How does a small helical protein hold on to a surface crowded with charges? The site on this target, a ferritin-like domain-containing protein, mixes arginine and lysine with acidic side chains, tyrosine rings and a loop. Water competes for every polar group, so a binder has to offer partners that repay the cost of displacing it. All structures and binding outcomes here are computed, and none is measured.

Target sequence: MADKTLNDLFYETLKDIYYAERQILKALPKMARAAQDEKLKEAFKAHKDETEGQIDRLKQVFEIIGKRAQGKTCDAIEGIISEGEEIMEEFKGTSALDAGLLAAAQAVEHYEISRYGTLCAWAEQLGMKDAAKLLKETLAEESATDEKLTGLAKTAVNSAAQKAA

Starting binder: GISLKRAKKMLRNTAEFVEPTPEEWVIDDIEIVIRDIDKQLRDDPGNPDNDELRRIRRELKKLLALVIAGKITYKEIHDFIMRIVN

Predicted starting complex, target first:
Amino acid sequence: MADKTLNDLFYETLKDIYYAERQILKALPKMARAAQDEKLKEAFKAHKDETEGQIDRLKQVFEIIGKRAQGKTCDAIEGIISEGEEIMEEFKGTSALDAGLLAAAQAVEHYEISRYGTLCAWAEQLGMKDAAKLLKETLAEESATDEKLTGLAKTAVNSAAQKAA
Amino acid sequence: GISLKRAKKMLRNTAEFVEPTPEEWVIDDIEIVIRDIDKQLRDDPGNPDNDELRRIRRELKKLLALVIAGKITYKEIHDFIMRIVN
């Protein structure tokens, strides 16, 4: 049995995030339909388009390392999405729903920021400059999305949820 | 290893999005579930749900062959999966 290396860990983690991105892509239209605030709906729709591009970018990373693009079940994203689904069901029709959706979305973003940050660092260590560049583009996009969601929380969404209570 | 409940949930999710997704994603989703079932069968061989997981795996292999061969429509893929999980 060959020893496990950083290259192996990179590949396993790449498969994990590839699966995760596809699950996020499936969740975003559901969240957009459930969201009540129009700016929040637009944020989910815009991020769906970004996520499609990020999946295509991951396919380029797989090509760079000479591997077929394939996924691997990501327990972390399944748990995060499941918690978001529970919020959508439990808080359906309430003034707190959007605050809950926003919180679930930010949990997703922080998971992605953590994962892409790690993949970027490993790609640099492994001398894979083109892969690192692609992964850094996605990291920047996820960071910008997180900032946008924080801004939505601070301006209107959490205040509206509290007032109806 | 994957539980029977989780395997069925993953397959229902795949079925829900078959038509709007590229064929390669459908193939990958099916392959993921097959690999997870294989791991469950190795890691927990005494689990009472393993017989049903073996049935699901056999049906998924048949489906996978049809998808790869290009001999099945998106609607037929959806219906095939729903028969497996229901």
């Amino acid at each position: 049995m060959a020893d496990k290396t950083l290259n192996d860990l990179f590949y396993e983690t790449l498969k994990d995030i590839y699966y995760a991105e596809r699950q996020i892509l499936k969740a975003l239209p559901k969240m957009a339909r459930a969201a009540q605030d129009e700016k929040l709906k637009e944020a989910f729709k815009a991020h769906k388009d970004e996520t499609e591009g990020q999946i295509d970018r991951l396919k380029q990373v797989f090509e760079i390392i000479g591997k077929r693009a394939q996924g691997k079940t990501c327990d972390a994203i399944e748990g995060i999405i499941s918690e978001g689904e529970e919020i959508m069901e439990e808080f359906k029709g309430t003034s707190a729903l959007d605050a809950g959706l926003l919180a679930a979305a930010q949990a997703v973003e922080h998971y992605e920021i953590s994962r892409y940050g790690t993949l970027c660092a490993w790609a640099e260590q492994l001398g894979m400059k083109d892969a690192a560049k692609l992964l850094k583009e996605t990291l920047a996009e996820e960071s910008a999305t997180d900032e946008k969601l924080t801004g939505l929380a601070k301006t209107a969404v959490n205040s509206a949820a509290q007032k109806a209570a | 290893g994957i539980s029977l409940k989780r395997a069925k949930k993953m397959l229902r999710n795949t079925a829900e999005f078959v038509e709007p997704t590229p064929e390669e994603w459908v193939i990958d989703d099916i392959e993921i579930v097959i690999r997870d079932i294989d791991k469950q069968l190795r890691d927990d061989p005494g689990n009472p749900d393993n017989d049903e997981l073996r049935r699901i795996r056999r049906e998924l292999k048949k489906l996978l062959a049809l998808v790869i061969a290009g001999k099945i429509t998106y609607k037929e893929i959806h219906d095939f999966i729903m028969r497996i999980v229901n």

The binder's first helix lies along target Q23, K26 and K30 and reaches D75. Its second helix faces target Y19, R22, K59 and the loop from R68 to T73. Substitutions are always in the binder, and each trial is compared with the parent, the best design so far.

Binder N13 hydrogen-bonds to target Q23. Binder D28 forms a salt bridge with target R22, rests against Q70 and hydrogen-bonds to the backbone of G71. Does the binder attach better after N13→R and D28→S? No, it is predicted to attach far less well. No reliable pose emerges, so the new contacts are unknown. Adding a positive charge and removing a negative one plausibly suits this basic patch poorly.

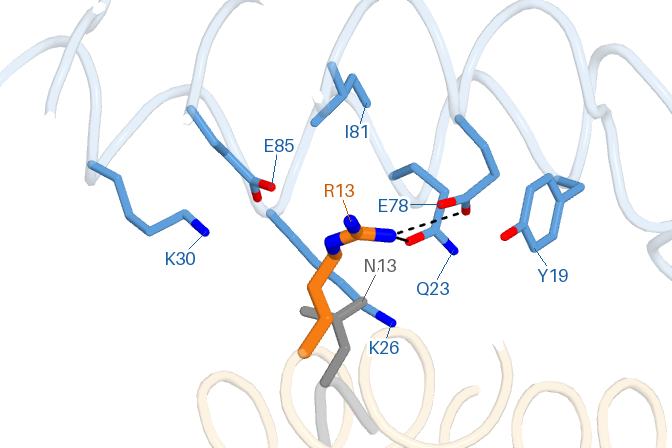
N13→R near target Q23, K26 and K30, with the old side chain gray, the new one orange and target residues blue. Here and below, any dashes link polar atoms that lie close in one sampled model; the text goes by what most predictions agree on, which may be fewer bonds.

What is your call on D28→E with E31→M, given that D28 links target R22 to the loop and binder E31 pairs with target R68? Cut them; predicted binding worsens, and the pose is uncertain. Methionine cannot form a salt bridge, and glutamate may be too long to reproduce aspartate's fit.

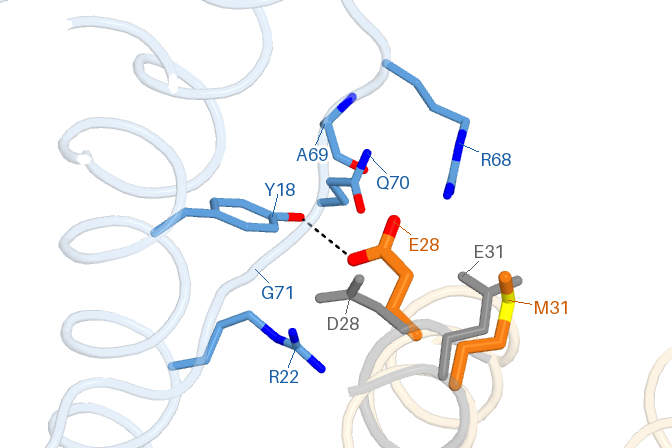
D28→E and E31→M beside target R22, R68, Q70 and G71.

Binder T21, in a loop, has no lasting contact, while binder W25 lies against target R22, L25 and I55 and has a backbone hydrogen bond with R22. Which way does affinity move with T21→M and W25→E? Sharply upward in the prediction, and this design becomes the parent. M21 rests on target K26. E25 keeps the backbone bond and forms salt bridges with target R22 and K59, while binder E24 and R35 gain packing against target K59 and Q70. An acid between basic side chains probably repays the loss of the ring, though methionine may share the credit.

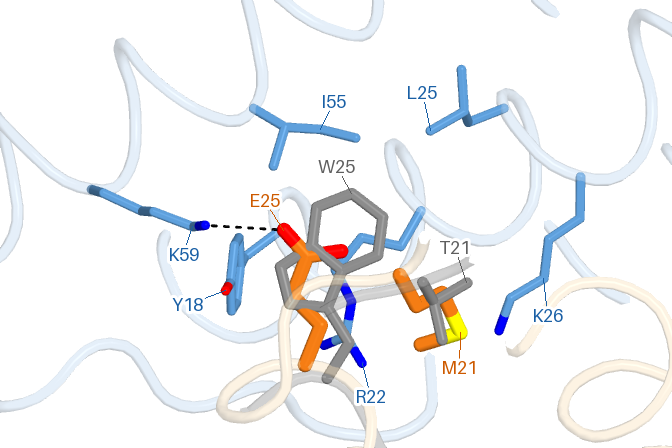
W25→E and T21→M among target R22, L25, K26, I55 and K59.

How do F17→Y and D28→S look, when binder F17 leans on target K26 and D28 holds target R22 and the loop? Very poor: predicted binding falls steeply, with no dependable pose. Serine lacks the charge to pair with R22. It appears in both this trial and the first, which casts suspicion on it without clearing the tyrosine.

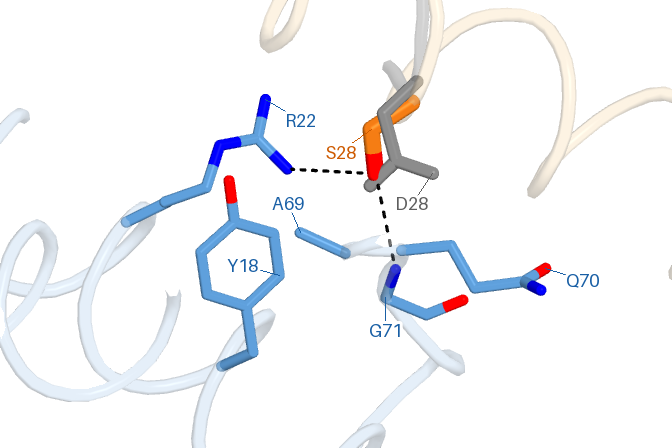
D28→S beside target R22, Q70 and G71.

Binder K9 pairs with target E85, and binder E25 with target R22 and K59. Is attachment better after K9→A and E25→I? No, it is modelled as much weaker. A9 has no steady partner, and I25 only packs against R22. Binder R35 gains a hydrogen bond to target Q70, which seems little compensation for the lost salt bridges.

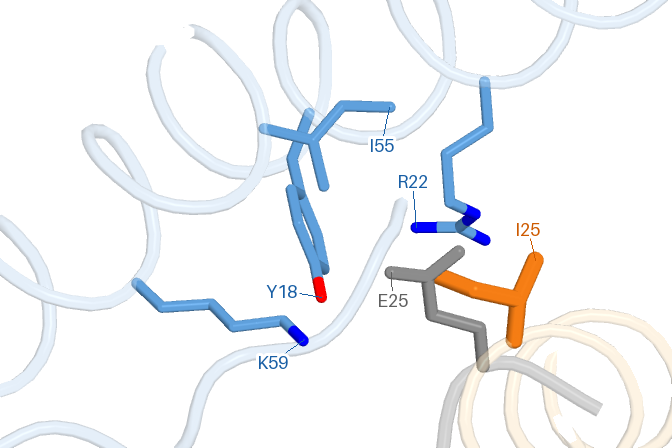
E25→I near target R22, I55 and K59.

Would you keep K9→A with D28→G, which replaces the binder's partners for target E85 and for R22 and the loop? Cut them; computed binding drops heavily and the placement is unresolved. Glycine removes the carboxylate and tends to loosen a helix, and either effect could add to the loss of K9.

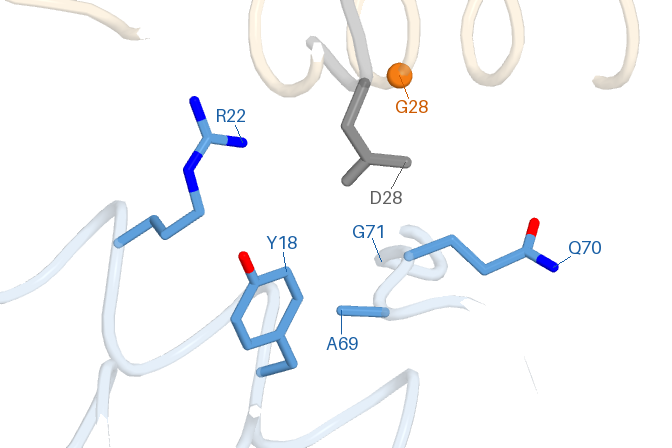
D28→G next to target R22, Q70 and G71.

Binder R6 pairs with target D75, and binder N13 now contacts target Q23, K26 and K30. Binder P20 and K75 have no steady target contact. Where does affinity go with R6→K, N13→Q, P20→E and K75→R? Upward, by prediction, and all four enter the parent. K6 keeps the D75 salt bridge and also lies against target E78, while Q13 retains the Q23 hydrogen bond. E20 only grazes target K48, and R75 stays off the interface. Lysine may fit the acidic patch better, but no single substitution can be credited.

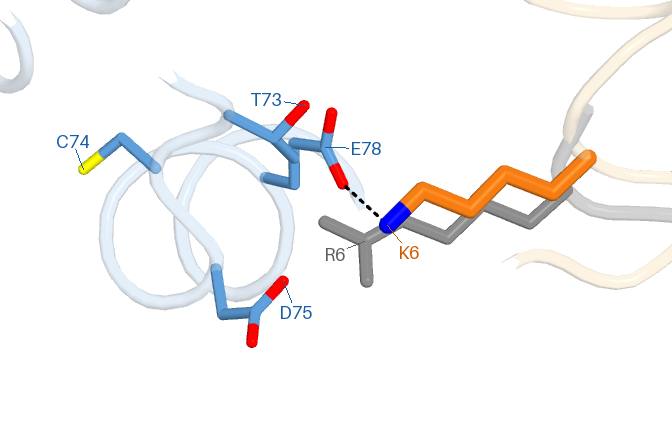
R6→K beside target D75 and E78.

Binder F17 rests on target K26, and binder I32 on target Y19 and G71. What is the outlook for F17→L with I32→V? Poor; modelled binding deteriorates. The smaller side chains keep the same partners, but binder Q13 loses its hydrogen bond to target Q23. They may simply cover these surfaces less fully.

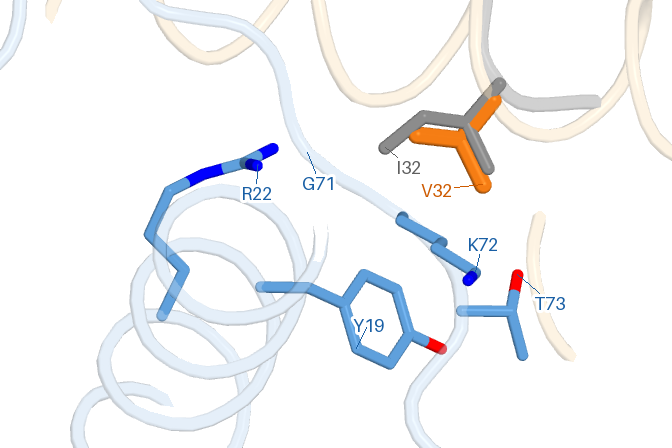
I32→V against target Y19 and G71.

Does the binder hold better with E20→D and E25→L, where E20 skims target K48 and E25 bridges target R22 and K59? No, the prediction is weaker binding. D20 makes no lasting contact. L25 packs against target Y18, R22 and I55, and binder F17 picks up target P29, but binder E24 and R35 lose their packing. The new nonpolar contacts apparently do not replace the charge pairs.

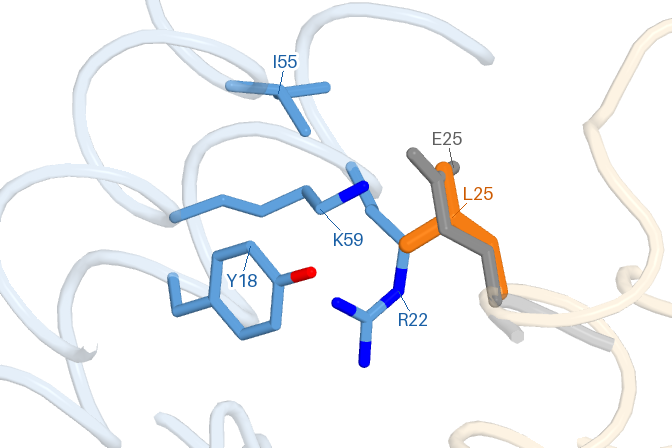
E25→L among target Y18, R22, I55 and K59.

Binder D29 forms salt bridges with target R22 and K26, a helical turn from E25 and its bridges to R22 and K59. Should E25→L with D29→N be kept or cut? Cut; predicted binding is far worse, and no pose can be trusted. The preceding trial also carries L25 and loses less, which suggests that neutralizing D29 adds a cost of its own.

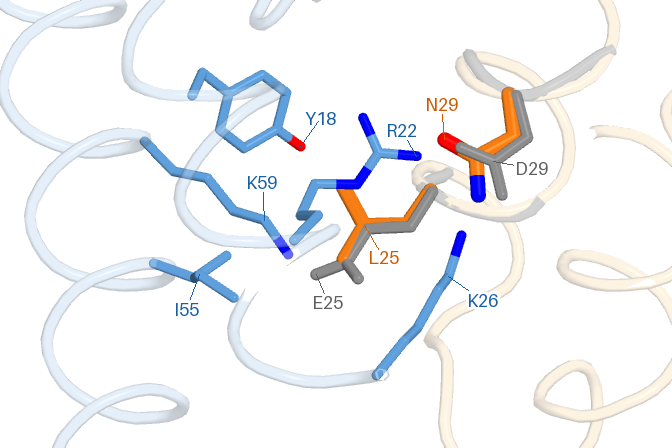
E25→L and D29→N, overlaid on the parent's pose, near target R22, K26 and K59.

Binder K6 contacts target D75 and E78, while E25 pairs with target R22 and K59. In which direction do K6→R and E25→F move affinity? Downward, as computed. R6 keeps only the D75 bridge, and binder K9 loses its bridge to target E85. F25 keeps the backbone bond and packs on target R22 and I55, much like the original tryptophan. A ring can evidently fit here, but it leaves the nearby charges without their glutamate partner.

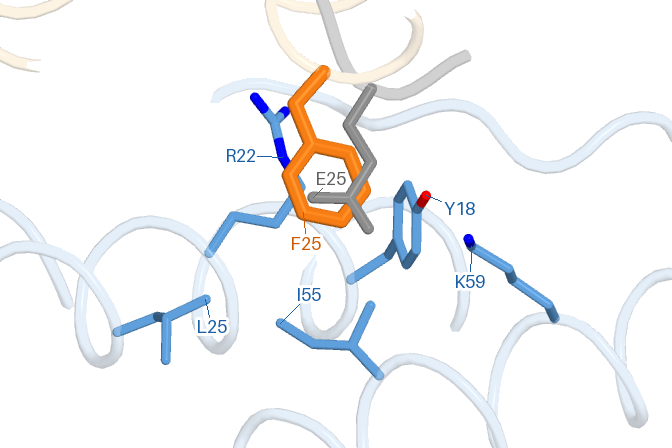
E25→F near target R22, L25, I55 and K59.

Binder D28 and D29 both pair with target R22, and also reach the loop and K26, respectively. How does D28→E with D29→K look for binding? Very poor in the prediction, which yields no convincing pose. Lysine would put a positive charge beside R22 and K26, and repulsion is a likely addition to any misfit of E28.

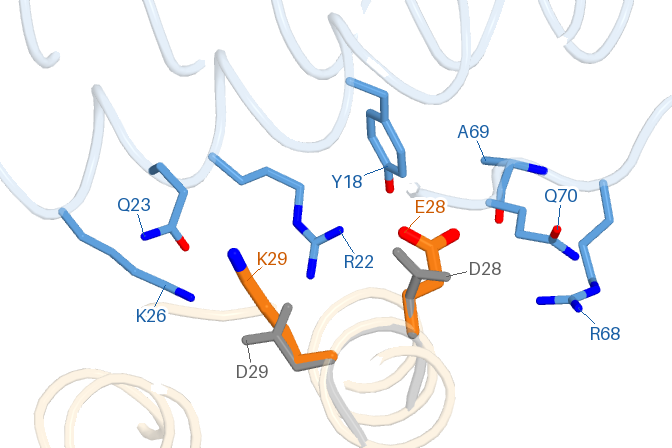
D28→E and D29→K, overlaid on the parent's pose, near target R22, K26 and Q70.

Binder E24 lies against target K59 and forms a salt bridge with it, whereas binder Y74 has no steady target contact. Is attachment stronger after E24→D and Y74→R? Yes, it is predicted to be stronger, and both pass into the parent. D24 keeps the salt bridge without the packing, R74 stays clear of the target, and binder K9 loses its bridge to target E85. These contacts do not explain the gain.

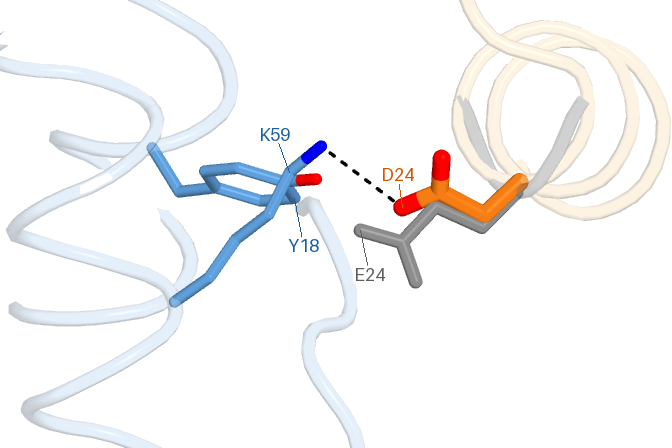
E24→D beside target K59 and Y18.

What is your verdict on Q13→N with D29→N, when Q13 bonds to target Q23 and rests on K26, and D29 pairs with target R22 and K26? Cut them; modelled binding worsens greatly. N13 still bonds to Q23, but N29 hardly reaches its former partners. Binder M21 loses K26, and E25 loses its salt bridge and backbone bond with R22. Since earlier parents carry N13, the missing charge at 29 is the likelier cause.

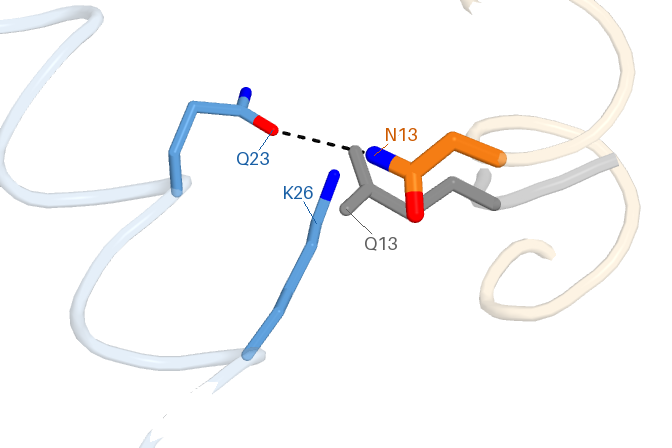
Q13→N near target Q23 and K26.

Binder E25 bridges target R22 and K59, though it sits close to the like charge of target D56. Binder I32 packs on target Y19 and G71. Which way does affinity go with E25→D and I32→L? Steeply downward, by prediction. D25 keeps the salt bridges and adds a hydrogen bond to target Y18, while L32 trades G71 for target K72. Binder M10 and M21 lose their packing on target Y19 and K26. The right charge is apparently not enough, and either side chain's new shape may shift the binder.

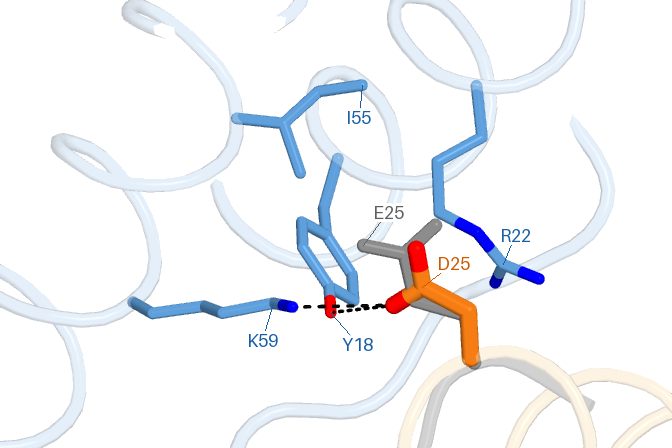
E25→D among target Y18, R22 and K59.

Binder E16 and E31 pair with target K30 and R68, while binder K9 and P22 just brush target E85 and K59. How do K9→V, E16→Q, P22→M and E31→L look together? Very poor; computed binding falls a long way. V9, Q16 and L31 have no steady partners, and M22 still only brushes K59. Binder E25 also loses its bridge to target R22, and M10 and M21 lose their packing. The outer salt bridges may help keep the center seated.

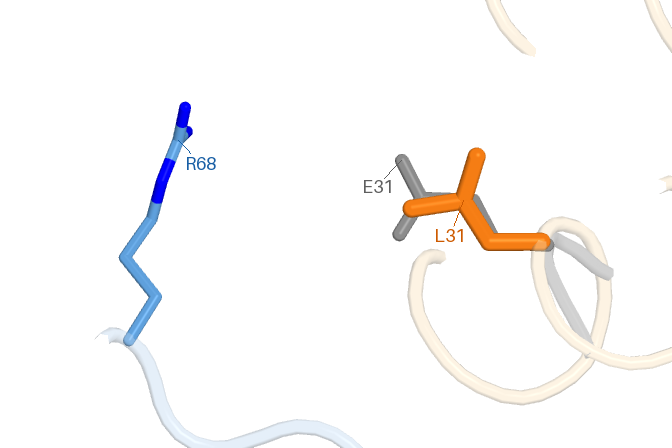
E31→L beside target R68.

Binder D28 ties target R22 to the loop. Binder R35 rests on target Q70 and bonds to the G71 backbone, although it is near the positive R68. Does the binder attach better with D28→H and R35→N? No, it is expected to attach much less well. H28 makes only a hydrogen bond to the backbone of target A69, and N35 has no lasting contact. Binder K9 regains target E85, but M21 loses target K26. Releasing R22 and the loop probably outweighs any relief from repulsion.

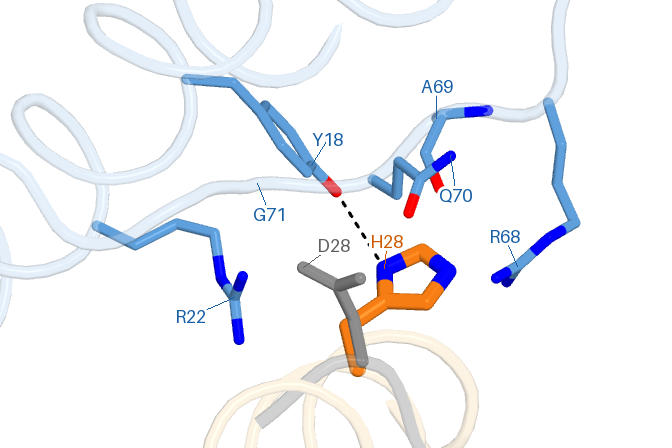
D28→H near target R22, A69, Q70 and G71.

Would you keep F17→D with E25→Y, given that F17 lies across target K26 and K30 and E25 pairs with target R22 and K59? Cut them; predicted binding is far worse. D17 scarcely meets K26. Y25 keeps the backbone bond and packs on target R22 and I55 without salt bridges, and binder M10 loses target Y19. Even beside lysines an acid need not help, perhaps because position 17 serves to cover their hydrocarbon stems.

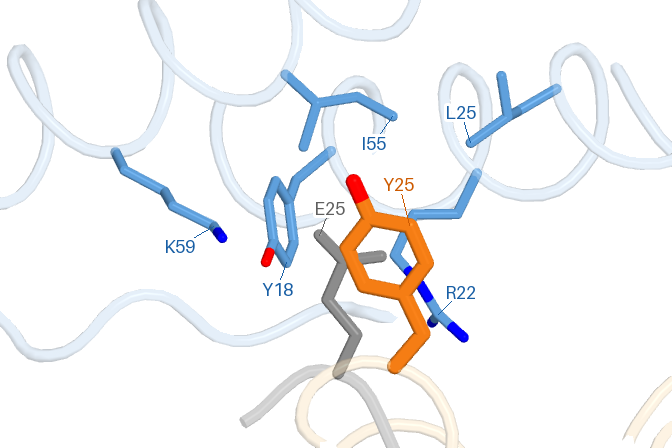
E25→Y among target R22, L25, I55 and K59.

The best design overall is the parent formed by E24→D and Y74→R, which also carries T21→M, W25→E, R6→K, N13→Q, P20→E and K75→R. It is predicted to bind far better than the start, with a confidently modelled interface.

Final binder: GISLKKAKKMLRQTAEFVEEMPEDEVIDDIEIVIRDIDKQLRDDPGNPDNDELRRIRRELKKLLALVIAGKITRREIHDFIMRIVN

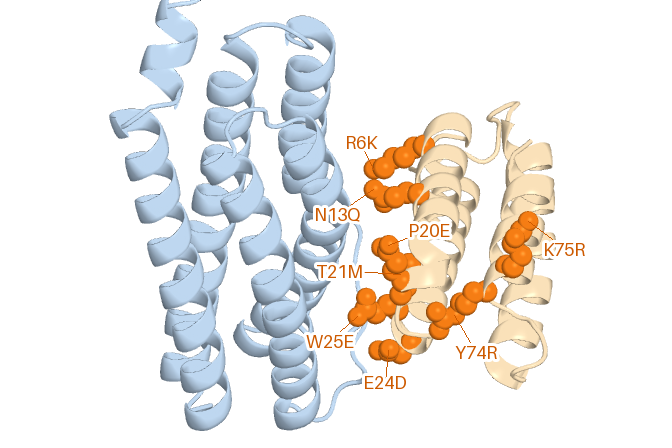
The whole final complex, with the target pale blue, the binder pale orange and side chains that differ from the start as orange spheres.

What does this target want from a binder? The predictions favor an acidic face on the second helix, with binder E25, D28 and D29 gathered around target R22. E25 also reaches target K59, D29 reaches K26, and D28 bonds to the loop backbone. Further out, they favor keeping acids at binder 16, 24 and 31 for target K30, K59 and R68, and lysine at 6 for target D75 and E78. Binder Q13, R35 and D36 supply hydrogen bonds to target Q23, G71 and T73. Nonpolar side chains suit binder 10 and 32, against target Y19, and 17 and 21, against target K26.

The predictions argue against neutral or positive residues at binder 28 and 29, hydrophobic or aromatic residues at 25, and shrinking F17 or reshaping I32. Length appears to matter along with charge, since designs with glutamate at 28 or aspartate at 25 also fare worse. Every trial changes several residues, so these preferences are inferred from recurring patterns, and whether any of the designs really binds remains unknown.